# Reshaping a nanobody against a DUF4325 domain

A surface where a strand lies beside helices poses a mixed chemical problem. Backbone groups need hydrogen-bond partners, hydrophobic side chains favor burial, and charged ones are costly to strip of water. The site studied here, on a DUF4325 domain-containing protein, presented all three to a nanobody (VHH). All structures and binding effects below were computed, and only experiments could confirm them.

Target sequence: MTEIKILKEAGSFAENKDIAKRIREKKIMPALEAGNPLILDFEGVDSSTQSFIHVLISELIRTNGPNVLDEISFKNCNTTVEKIIKIVVYYMQDTI

Starting nanobody: EVQLVESGGGLVQPGGSLRLSCAASGRNINFNNVGWYRQAPGKGRELVAGIYSLTGATGYADSVKGRFTISRDNAKNTLYLQMNSLRPEDTAVYYCAFSESLGGGIYAENMDYWGQGTLVTVSS

Modelled complex:
Amino acid sequence: MTEIKILKEAGSFAENKDIAKRIREKKIMPALEAGNPLILDFEGVDSSTQSFIHVLISELIRTNGPNVLDEISFKNCNTTVEKIIKIVVYYMQDTI
Amino acid sequence: EVQLVESGGGLVQPGGSLRLSCAASGRNINFNNVGWYRQAPGKGRELVAGIYSLTGATGYADSVKGRFTISRDNAKNTLYLQMNSLRPEDTAVYYCAFSESLGGGIYAENMDYWGQGTLVTVSS
């Protein structure tokens, strides 16, 4: 099982798209390719942006289908971060 | 305090039907992975049916496909399991559960909160 602490990677306001891309490419993708269950831990993260979450997960969904989310747990999210994640997932399910 | 209370279990003849309910209190479970699990004597808990939070998709154990239907009523914060064409091998204690996380799987090891269980006995 692989756990990624978003606070350590991106700070309490997780908005930097370059950091999101690095997390996706260097940590998320290797864990998924290894078949390891993945936890994205949002403890201490007060807010985020749709662009950060989109960069973090949209390519995974586009490439692997929405079932990739069965391998990714988003833990310790406050209400603001939960809403952003749900919005991004909703739009990806409707993507042309 | 989060509580899950199952109801609707009982004794039923083979071929019969039951509807299980799981009333959640203390937290809105509309955004969580939720499911029904069962445990026969001497066995571990196994998935019966679940709902994935982020996509809304449902999953069923092969042994219950076509016979059982999971649903929920968001207004009542309640999860249901409609069990039709019941068989003696469906005899077990049935539990509802949900995961604290968004996303992830619906298997028993992914669940954080569990009800007390309701006994279903299928016997002639």
């Amino acid at each position: 099982m692989t756990e990624i602490k978003i606070l350590k990677e991106a700070g309490s306001f997780a908005e930097n798209k370059d950091i999101a891309k690095r997390i996706r490419e260097k940590k998320i993708m290797p864990a998924l390719e290894a078949g390891n269950p993945l936890i994205l831990d949002f403890e201490g993260v007060d807010s985020s942006t749709q662009s950060f979450i989109h960069v973090l997960i949209s390519e995974l969904i586009r490439t692997n289908g929405p079932n990739v989310l069965d391998e990714i747990s988003f833990k310790n999210c406050n209400t603001t971060v939960e809403k952003i994640i749900k919005i991004v997932v909703y739009y990806m399910q409707d993507t042309i | 305090e989060v509580q899950l209370v199952e109801s609707g279990g009982g004794l039923v003849q083979p071929g019969g039907s039951l509807r299980l309910s799981c009333a959640a209190s203390g937290r809105n479970i509309n955004f969580n992975n939720v499911g029904w699990y069962r445990q026969a004597p001497g066995k571990g808990r196994e998935l019966v049916a679940g709902i994935y939070s982020l996509t809304g998709a449902t999953g069923y154990a092969d042994s219950v496909k076509g016979r059982f239907t999971i649903s929920r009523d968001n207004a009542k914060n309640t999860l249901y399991l409609q069990m039709n064409s019941l068989r003696p091998e469906d005899t077990a204690v049935y539990y509802c559960a949900f995961s604290e996380s968004l996303g992830g799987g619906i298997y028993a090891e992914n669940m954080d909160y569990w009800g007390q269980g309701t006994l279903v006995t299928v016997s002639s």

Residues are numbered sequentially along each chain, not by an antibody scheme. In the starting model, the binder's CDR3 made backbone hydrogen bonds to the target, CDR2 lay against target Leu69, Asp70, Phe74 and Val89, and Phe31 of CDR1 rested on target Lys86. Each round applied one or more swaps to the incumbent, the best binder up to that point.

## Round 1: Position 102

The first swap put phenylalanine in place of Leu102 in CDR3. The leucine shared a backbone hydrogen bond with target Phe74 and nestled against Phe74, Glu82 and Ile85.

Relative to the incumbent, the swap seemed to strongly disfavor complex formation in the model. No reliable bound arrangement emerged, so new contacts could not be read. A rigid aromatic ring may have fitted poorly where the smaller leucine had sat.

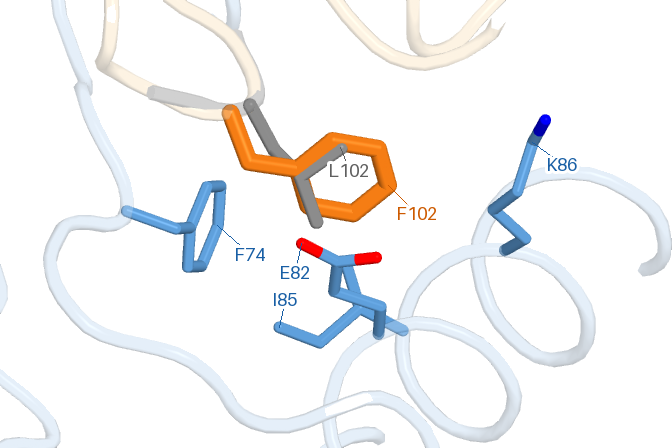
Phenylalanine in place of Leu102 near target Phe74, Glu82, Ile85 and Lys86, with the old side chain gray, the new one orange and the target's residues blue. Each close-up shows one of several predicted models, with close polar atoms joined by dashes; the text goes by what most predictions agree on, which may be fewer bonds.

## Round 2: Positions 54 and 104

Glutamine went in place of Leu54 in CDR2, and leucine in place of Gly104 in CDR3. Leu54 touched target Leu69, Phe74 and Val89, while Gly104 made backbone hydrogen bonds to target Leu69 and Ile72.

In this variant, the binder's predicted hold was much weaker, and its placement was uncertain. Either swap could have been responsible: one brought a polar amide to a hydrophobic patch, and the other added bulk where two backbones met.

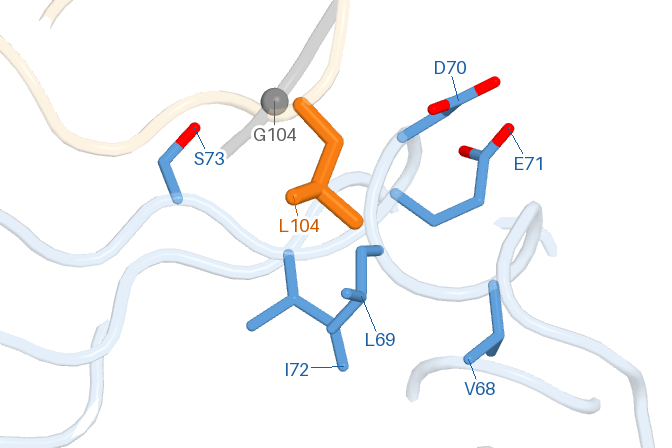
Leucine in place of Gly104, laid onto the earlier design's pose, near target Leu69, Asp70 and Ile72.

## Round 3: Positions 52, 102 and 104

This round combined proline in place of Tyr52, phenylalanine in place of Leu102 and arginine in place of Gly104. Tyr52, in CDR2, leaned on target Asp70, and the other two bonded to the target's backbone.

These swaps, when compared with the incumbent, produced far looser predicted binding, with no dependable pose. Phenylalanine alone had already done as much, so little could be learned about the proline or arginine.

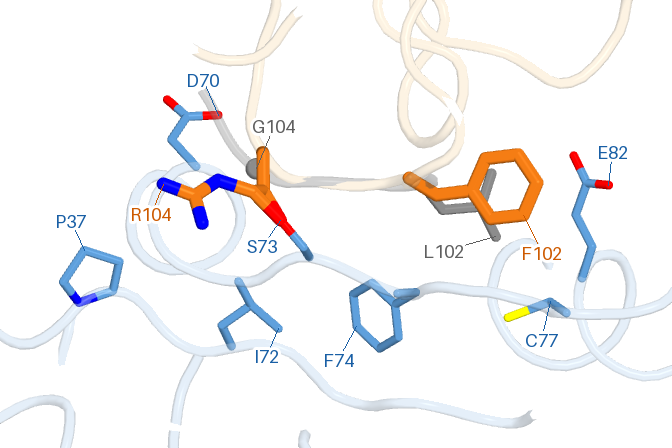
Phenylalanine in place of Leu102 and arginine in place of Gly104, with target Asp70, Ile72, Phe74 and Glu82.

## Round 4: Position 54

Valine was tried in place of Leu54, the binder's contact with the hydrophobic cluster of target Leu69, Phe74 and Val89.

With valine, computed binding came out much weaker than for the incumbent, and the model could not settle on a complex. Hydrophobic character alone was apparently not enough. Valine is shorter and branches nearer the backbone, so it may have lacked leucine's reach.

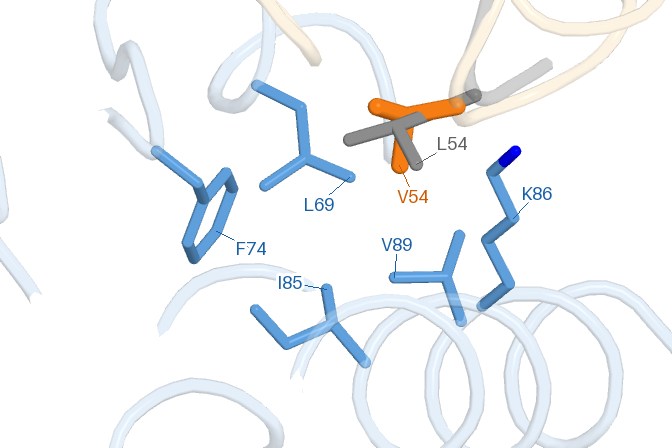
Valine in place of Leu54, with target Leu69, Phe74, Ile85 and Val89.

## Round 5: Positions 55, 100 and 101

Serine went in place of Thr55 in CDR2, with leucine in place of Glu100 and alanine in place of Ser101 in CDR3. Thr55 only grazed target Pro66, Leu69 and Gln93. Glu100 had no lasting contact, and Ser101 rested on target Lys75.

Relative to the incumbent, the trio was predicted to favor complex formation, and all three were kept. Ser55 formed a hydrogen bond to target Asp70, Ala101 stayed against Lys75, and Leu100 found no steady partner. Losing threonine's methyl group may have let the hydroxyl turn toward the carboxylate, though no swap was tested separately.

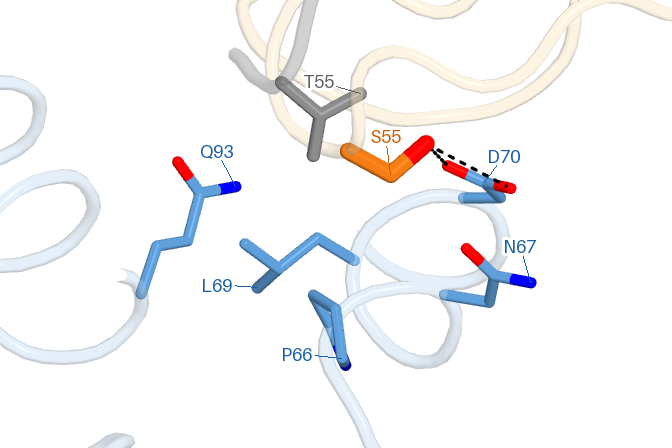
Serine in place of Thr55, with target Pro66, Leu69, Asp70 and Gln93.

## Round 6: Position 57

The next swap put serine in place of Ala57, a CDR2 residue that just brushed target Asn67 and Asp70.

In the serine variant, the binder's modelled hold was stronger, and it became the incumbent. Ser57 made a hydrogen bond to target Asn67. A hydroxyl probably suited this polar rim because it offered a partner to the amide while adding little bulk.

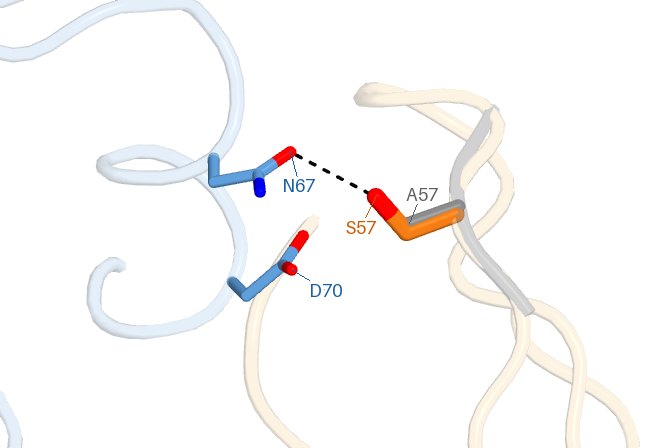
Serine in place of Ala57, with target Asn67 and Asp70.

## Round 7: Position 52

Arginine was introduced in place of Tyr52, which lay against the target's acidic Asp70.

Arginine, when compared with the incumbent, produced looser predicted binding and was dropped. Yet it stayed against Asp70 and formed a salt bridge with it. Binder Leu54 also regained a lapsed contact with target Val89, and the Ser55 backbone bonded to target Gln93. These gains did not explain the loss; perhaps the salt bridge failed to repay the cost of desolvating and ordering a long, charged side chain.

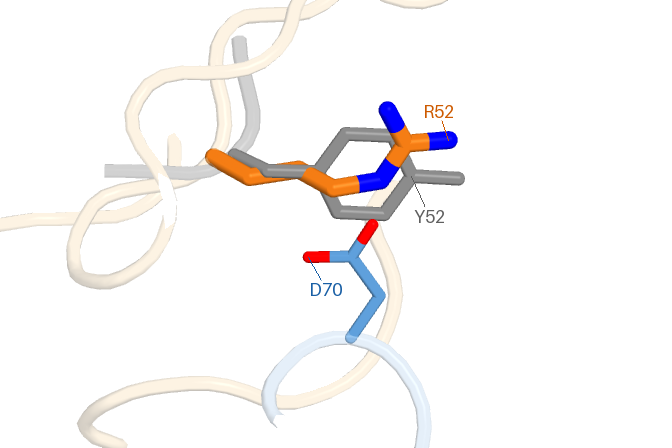
Arginine in place of Tyr52, with target Asp70.

## Round 8: Position 102

Phenylalanine in place of Leu102 was now tested on the updated incumbent, where leucine still met target Phe74, Glu82 and Ile85.

With phenylalanine, predicted binding came out far weaker than for the incumbent. This time a pose was available: the ring kept leucine's partners and added target Lys86, and the backbone bond to Phe74 survived. The contacts showed no obvious defect, so the ring may have been accommodated only with strain.

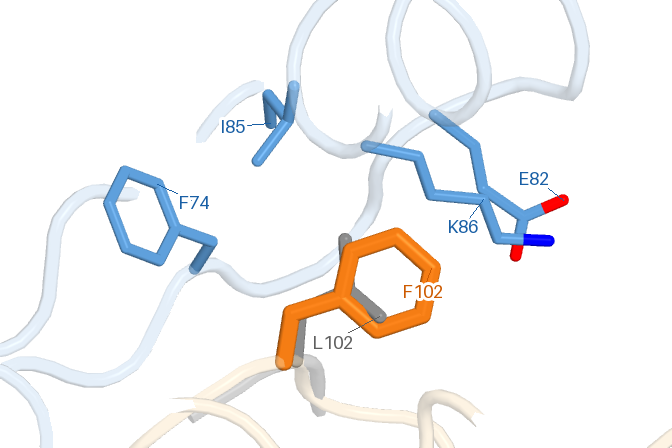
Phenylalanine in place of Leu102, with target Phe74, Glu82, Ile85 and Lys86.

## Round 9: Positions 103 and 104

Arginine went in place of Gly103 and threonine in place of Gly104. Gly103 skimmed target Leu69, Ile72 and Ser73, and Gly104 bonded to the backbone of Leu69 and Ile72.

Relative to the incumbent, the pair seemed to heavily disfavor the modelled complex, leaving no trustworthy pose. Glycine permits close approaches and backbone angles that other residues resist, and this loop may have needed that freedom at one or both positions.

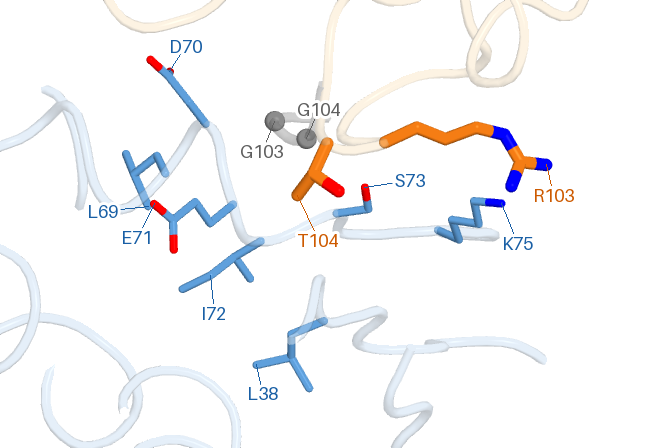
Arginine in place of Gly103 and threonine in place of Gly104, laid onto the earlier design's pose, near target Leu69, Ile72 and Ser73.

## Round 10: Positions 53 and 107

Threonine was put in place of Ser53 in CDR2, and serine in place of Tyr107 in CDR3. Neither original residue touched the target consistently.

In this variant, the binder's computed hold was stronger, and both swaps were carried forward. Neither new residue made a steady contact, but neighboring Leu54 again rested on target Val89. An indirect effect on loop shape was plausible, although it could not be assigned to either swap.

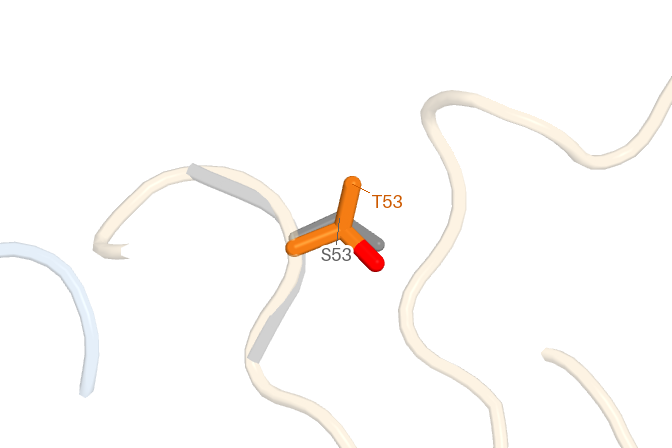
Threonine in place of Ser53, with no target residue close enough to draw.

## Round 11: Position 110

Aspartate was tried in place of Asn110, a CDR3 residue with no persistent target contact.

Aspartate, when compared with the incumbent, produced roughly equivalent predicted binding and was not adopted. It too stayed clear of the target, which probably left its charge with little to attract or repel there.

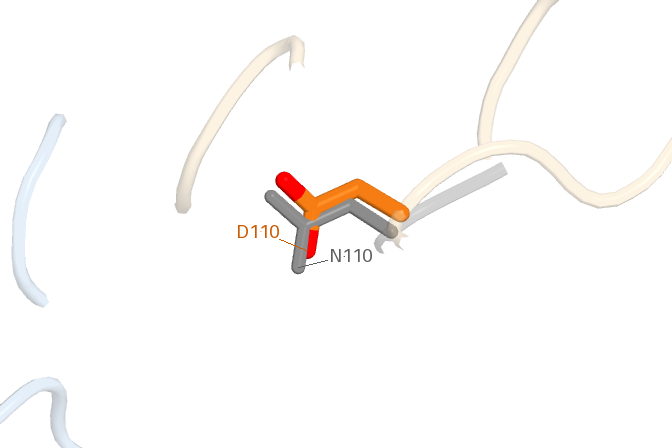
Aspartate in place of Asn110, with no target residue close enough to draw.

## Round 12: Positions 52 and 55

Glutamate went in place of Tyr52 and glutamine in place of Ser55. Both old residues engaged target Asp70, the tyrosine by packing and the serine by a hydrogen bond. Ser55 also touched target Pro66.

With these swaps, modelled binding came out much weaker than for the incumbent. Gln55 kept the Asp70 bond, traded Pro66 for target Leu69 and bonded through its backbone to target Gln93. Target Lys86 picked up binder Leu54 and lost binder Leu102, which it had touched in the incumbent. Glu52 brought a negative charge close to Asp70, making repulsion a likely cause, though glutamine's size may have contributed.

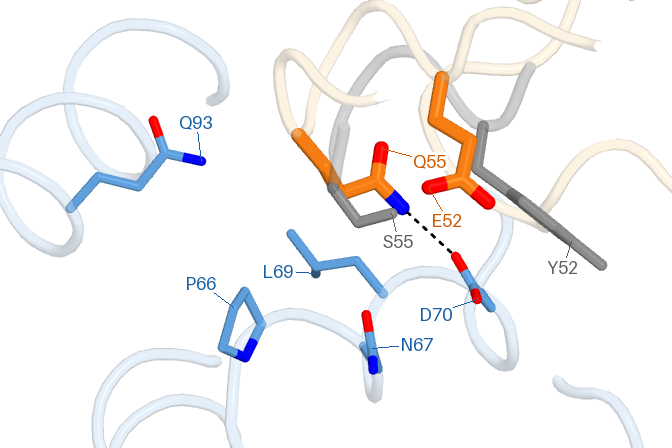
Glutamate in place of Tyr52 and glutamine in place of Ser55, with target Pro66, Leu69, Asp70 and Gln93.

## Round 13: Positions 52 and 102

Valine in place of Tyr52 was paired with phenylalanine in place of Leu102. The tyrosine contacted target Asp70, and the leucine target Phe74, Glu82, Ile85 and Lys86.

Relative to the incumbent, the pair was predicted to sharply disfavor complex formation. Val52 still reached Asp70. Phe102 kept its backbone bond but lost Ile85, which binder Leu54 now touched. Given its earlier results, phenylalanine was the likelier cause, and valine's own effect remained unknown.

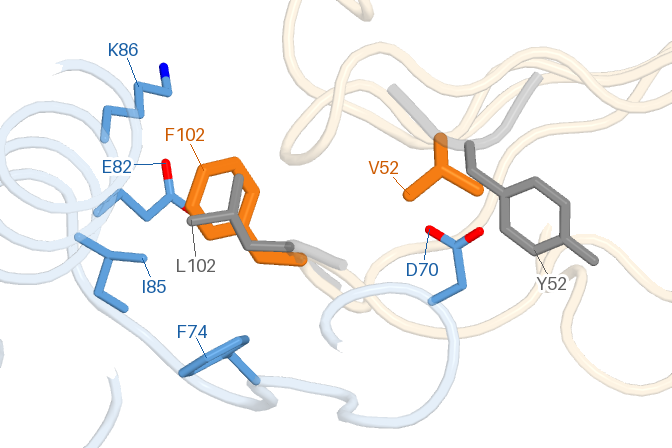
Valine in place of Tyr52 and phenylalanine in place of Leu102, with target Asp70, Phe74, Glu82 and Ile85.

## Round 14: Position 52

Asparagine was tested in place of Tyr52, the aromatic neighbor of target Asp70.

In the asparagine variant, the binder's predicted hold was essentially unchanged, and the incumbent stayed. Asn52 also lay against Asp70. The ring therefore seemed dispensable, with a small, neutral, polar side chain serving about as well.

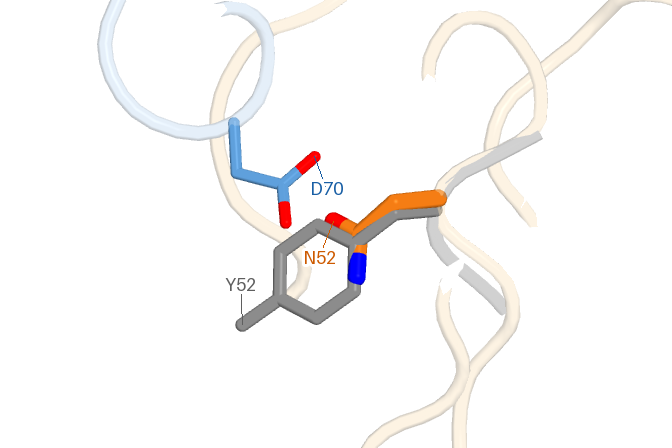
Asparagine in place of Tyr52, with target Asp70.

## Round 15: Positions 55 and 104

Glycine went in place of Ser55 and serine in place of Gly104. Ser55 touched target Pro66 and bonded to Asp70, while Gly104 paired with the backbone of target Leu69 and Ile72.

These swaps, when compared with the incumbent, produced far looser computed binding and no credible pose. One removed a hydrogen-bonding hydroxyl, and the other may have crowded the backbone pairing. Their effects could not be separated.

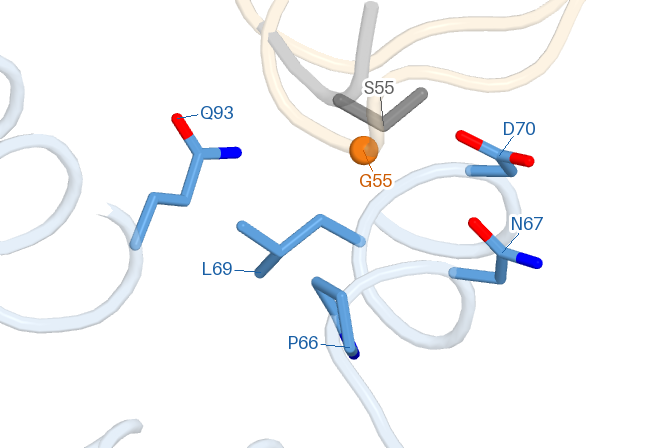
Glycine in place of Ser55, with target Pro66, Asn67, Leu69 and Asp70.

## Round 16: Positions 57 and 102

Threonine was put in place of Ser57 and alanine in place of Leu102. By now Ser57 only grazed target Asn67 and Asp70, whereas Leu102 sat against target Phe74, Glu82, Ile85 and Lys86.

With this pair, predicted binding came out much weaker than for the incumbent. Thr57 made the same faint contacts, but Ala102 retained only the backbone bond to Phe74. Binder Leu54 lost target Val89, and binder Phe31 gained target Glu82. The space vacated by leucine was the likeliest explanation, although alanine was not tested alone.

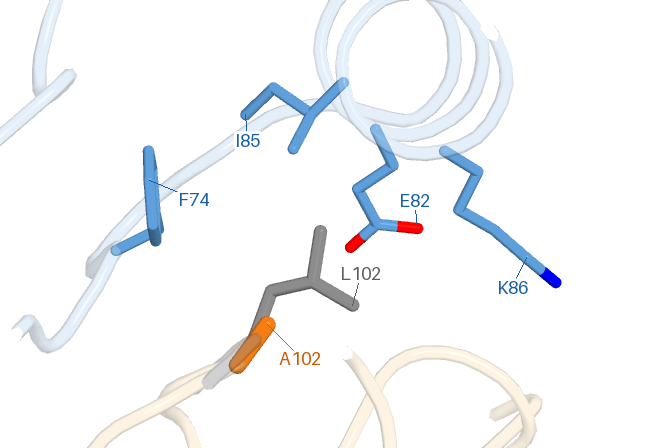
Alanine in place of Leu102, with target Phe74, Glu82, Ile85 and Lys86.

## Round 17: Positions 28, 52 and 58

This round combined threonine in place of Asn28 in CDR1 with asparagine in place of Tyr52 and isoleucine in place of Thr58 in CDR2. Only Tyr52 had a steady partner, target Asp70.

Relative to the incumbent, the swaps seemed to leave modelled complex formation about the same, and none was kept. Asn52 again met Asp70, while Thr28 and Ile58 made no regular contact, consistent with tolerance at all three positions.

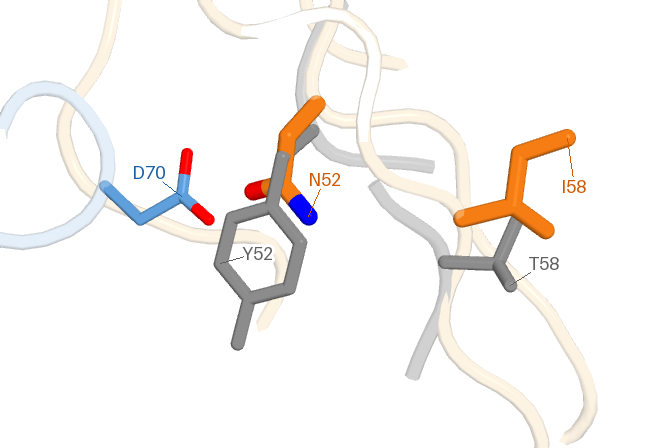
Asparagine in place of Tyr52 and isoleucine in place of Thr58, with target Asp70.

## What this target wants from a binder

The best design was the incumbent from round 10, carrying Thr53, Ser55, Ser57, Leu100, Ala101 and Ser107. It was predicted to bind far better than the starting nanobody, with moderate confidence in its interface.

Final nanobody: EVQLVESGGGLVQPGGSLRLSCAASGRNINFNNVGWYRQAPGKGRELVAGIYTLSGSTGYADSVKGRFTISRDNAKNTLYLQMNSLRPEDTAVYYCAFSLALGGGISAENMDYWGQGTLVTVSS

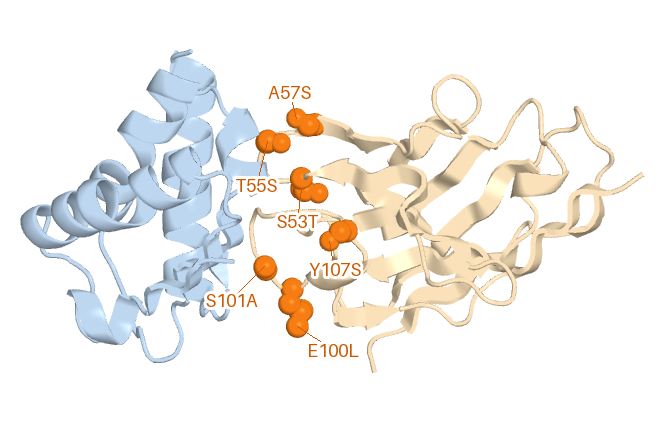
The final complex, with the target pale blue, the binder pale orange and side chains that differ from the start as orange spheres.

The predictions favored two binder leucines as anchors: Leu54 against target Leu69, Phe74 and Val89, and Leu102 against target Phe74, Glu82, Ile85 and Lys86. They also favored preserving the backbone bonds from binder Leu102, Gly104 and Gly105 to target Phe74, Ile72, Leu69 and Asp70. Every variant that replaced Gly104 fared far worse, though always alongside other swaps.

Around target Asn67 and Asp70, the models preferred neutral, polar binder residues: serine at 55 and 57, and tyrosine or asparagine at 52. At the edges, binder Phe31 and Ala101 rested on target Lys86 and Lys75, though their individual worth was untested. The predictions argued against a charge at binder position 52, shortening either anchor leucine, an aromatic ring at 102, and adding side chains to the glycine stretch of CDR3.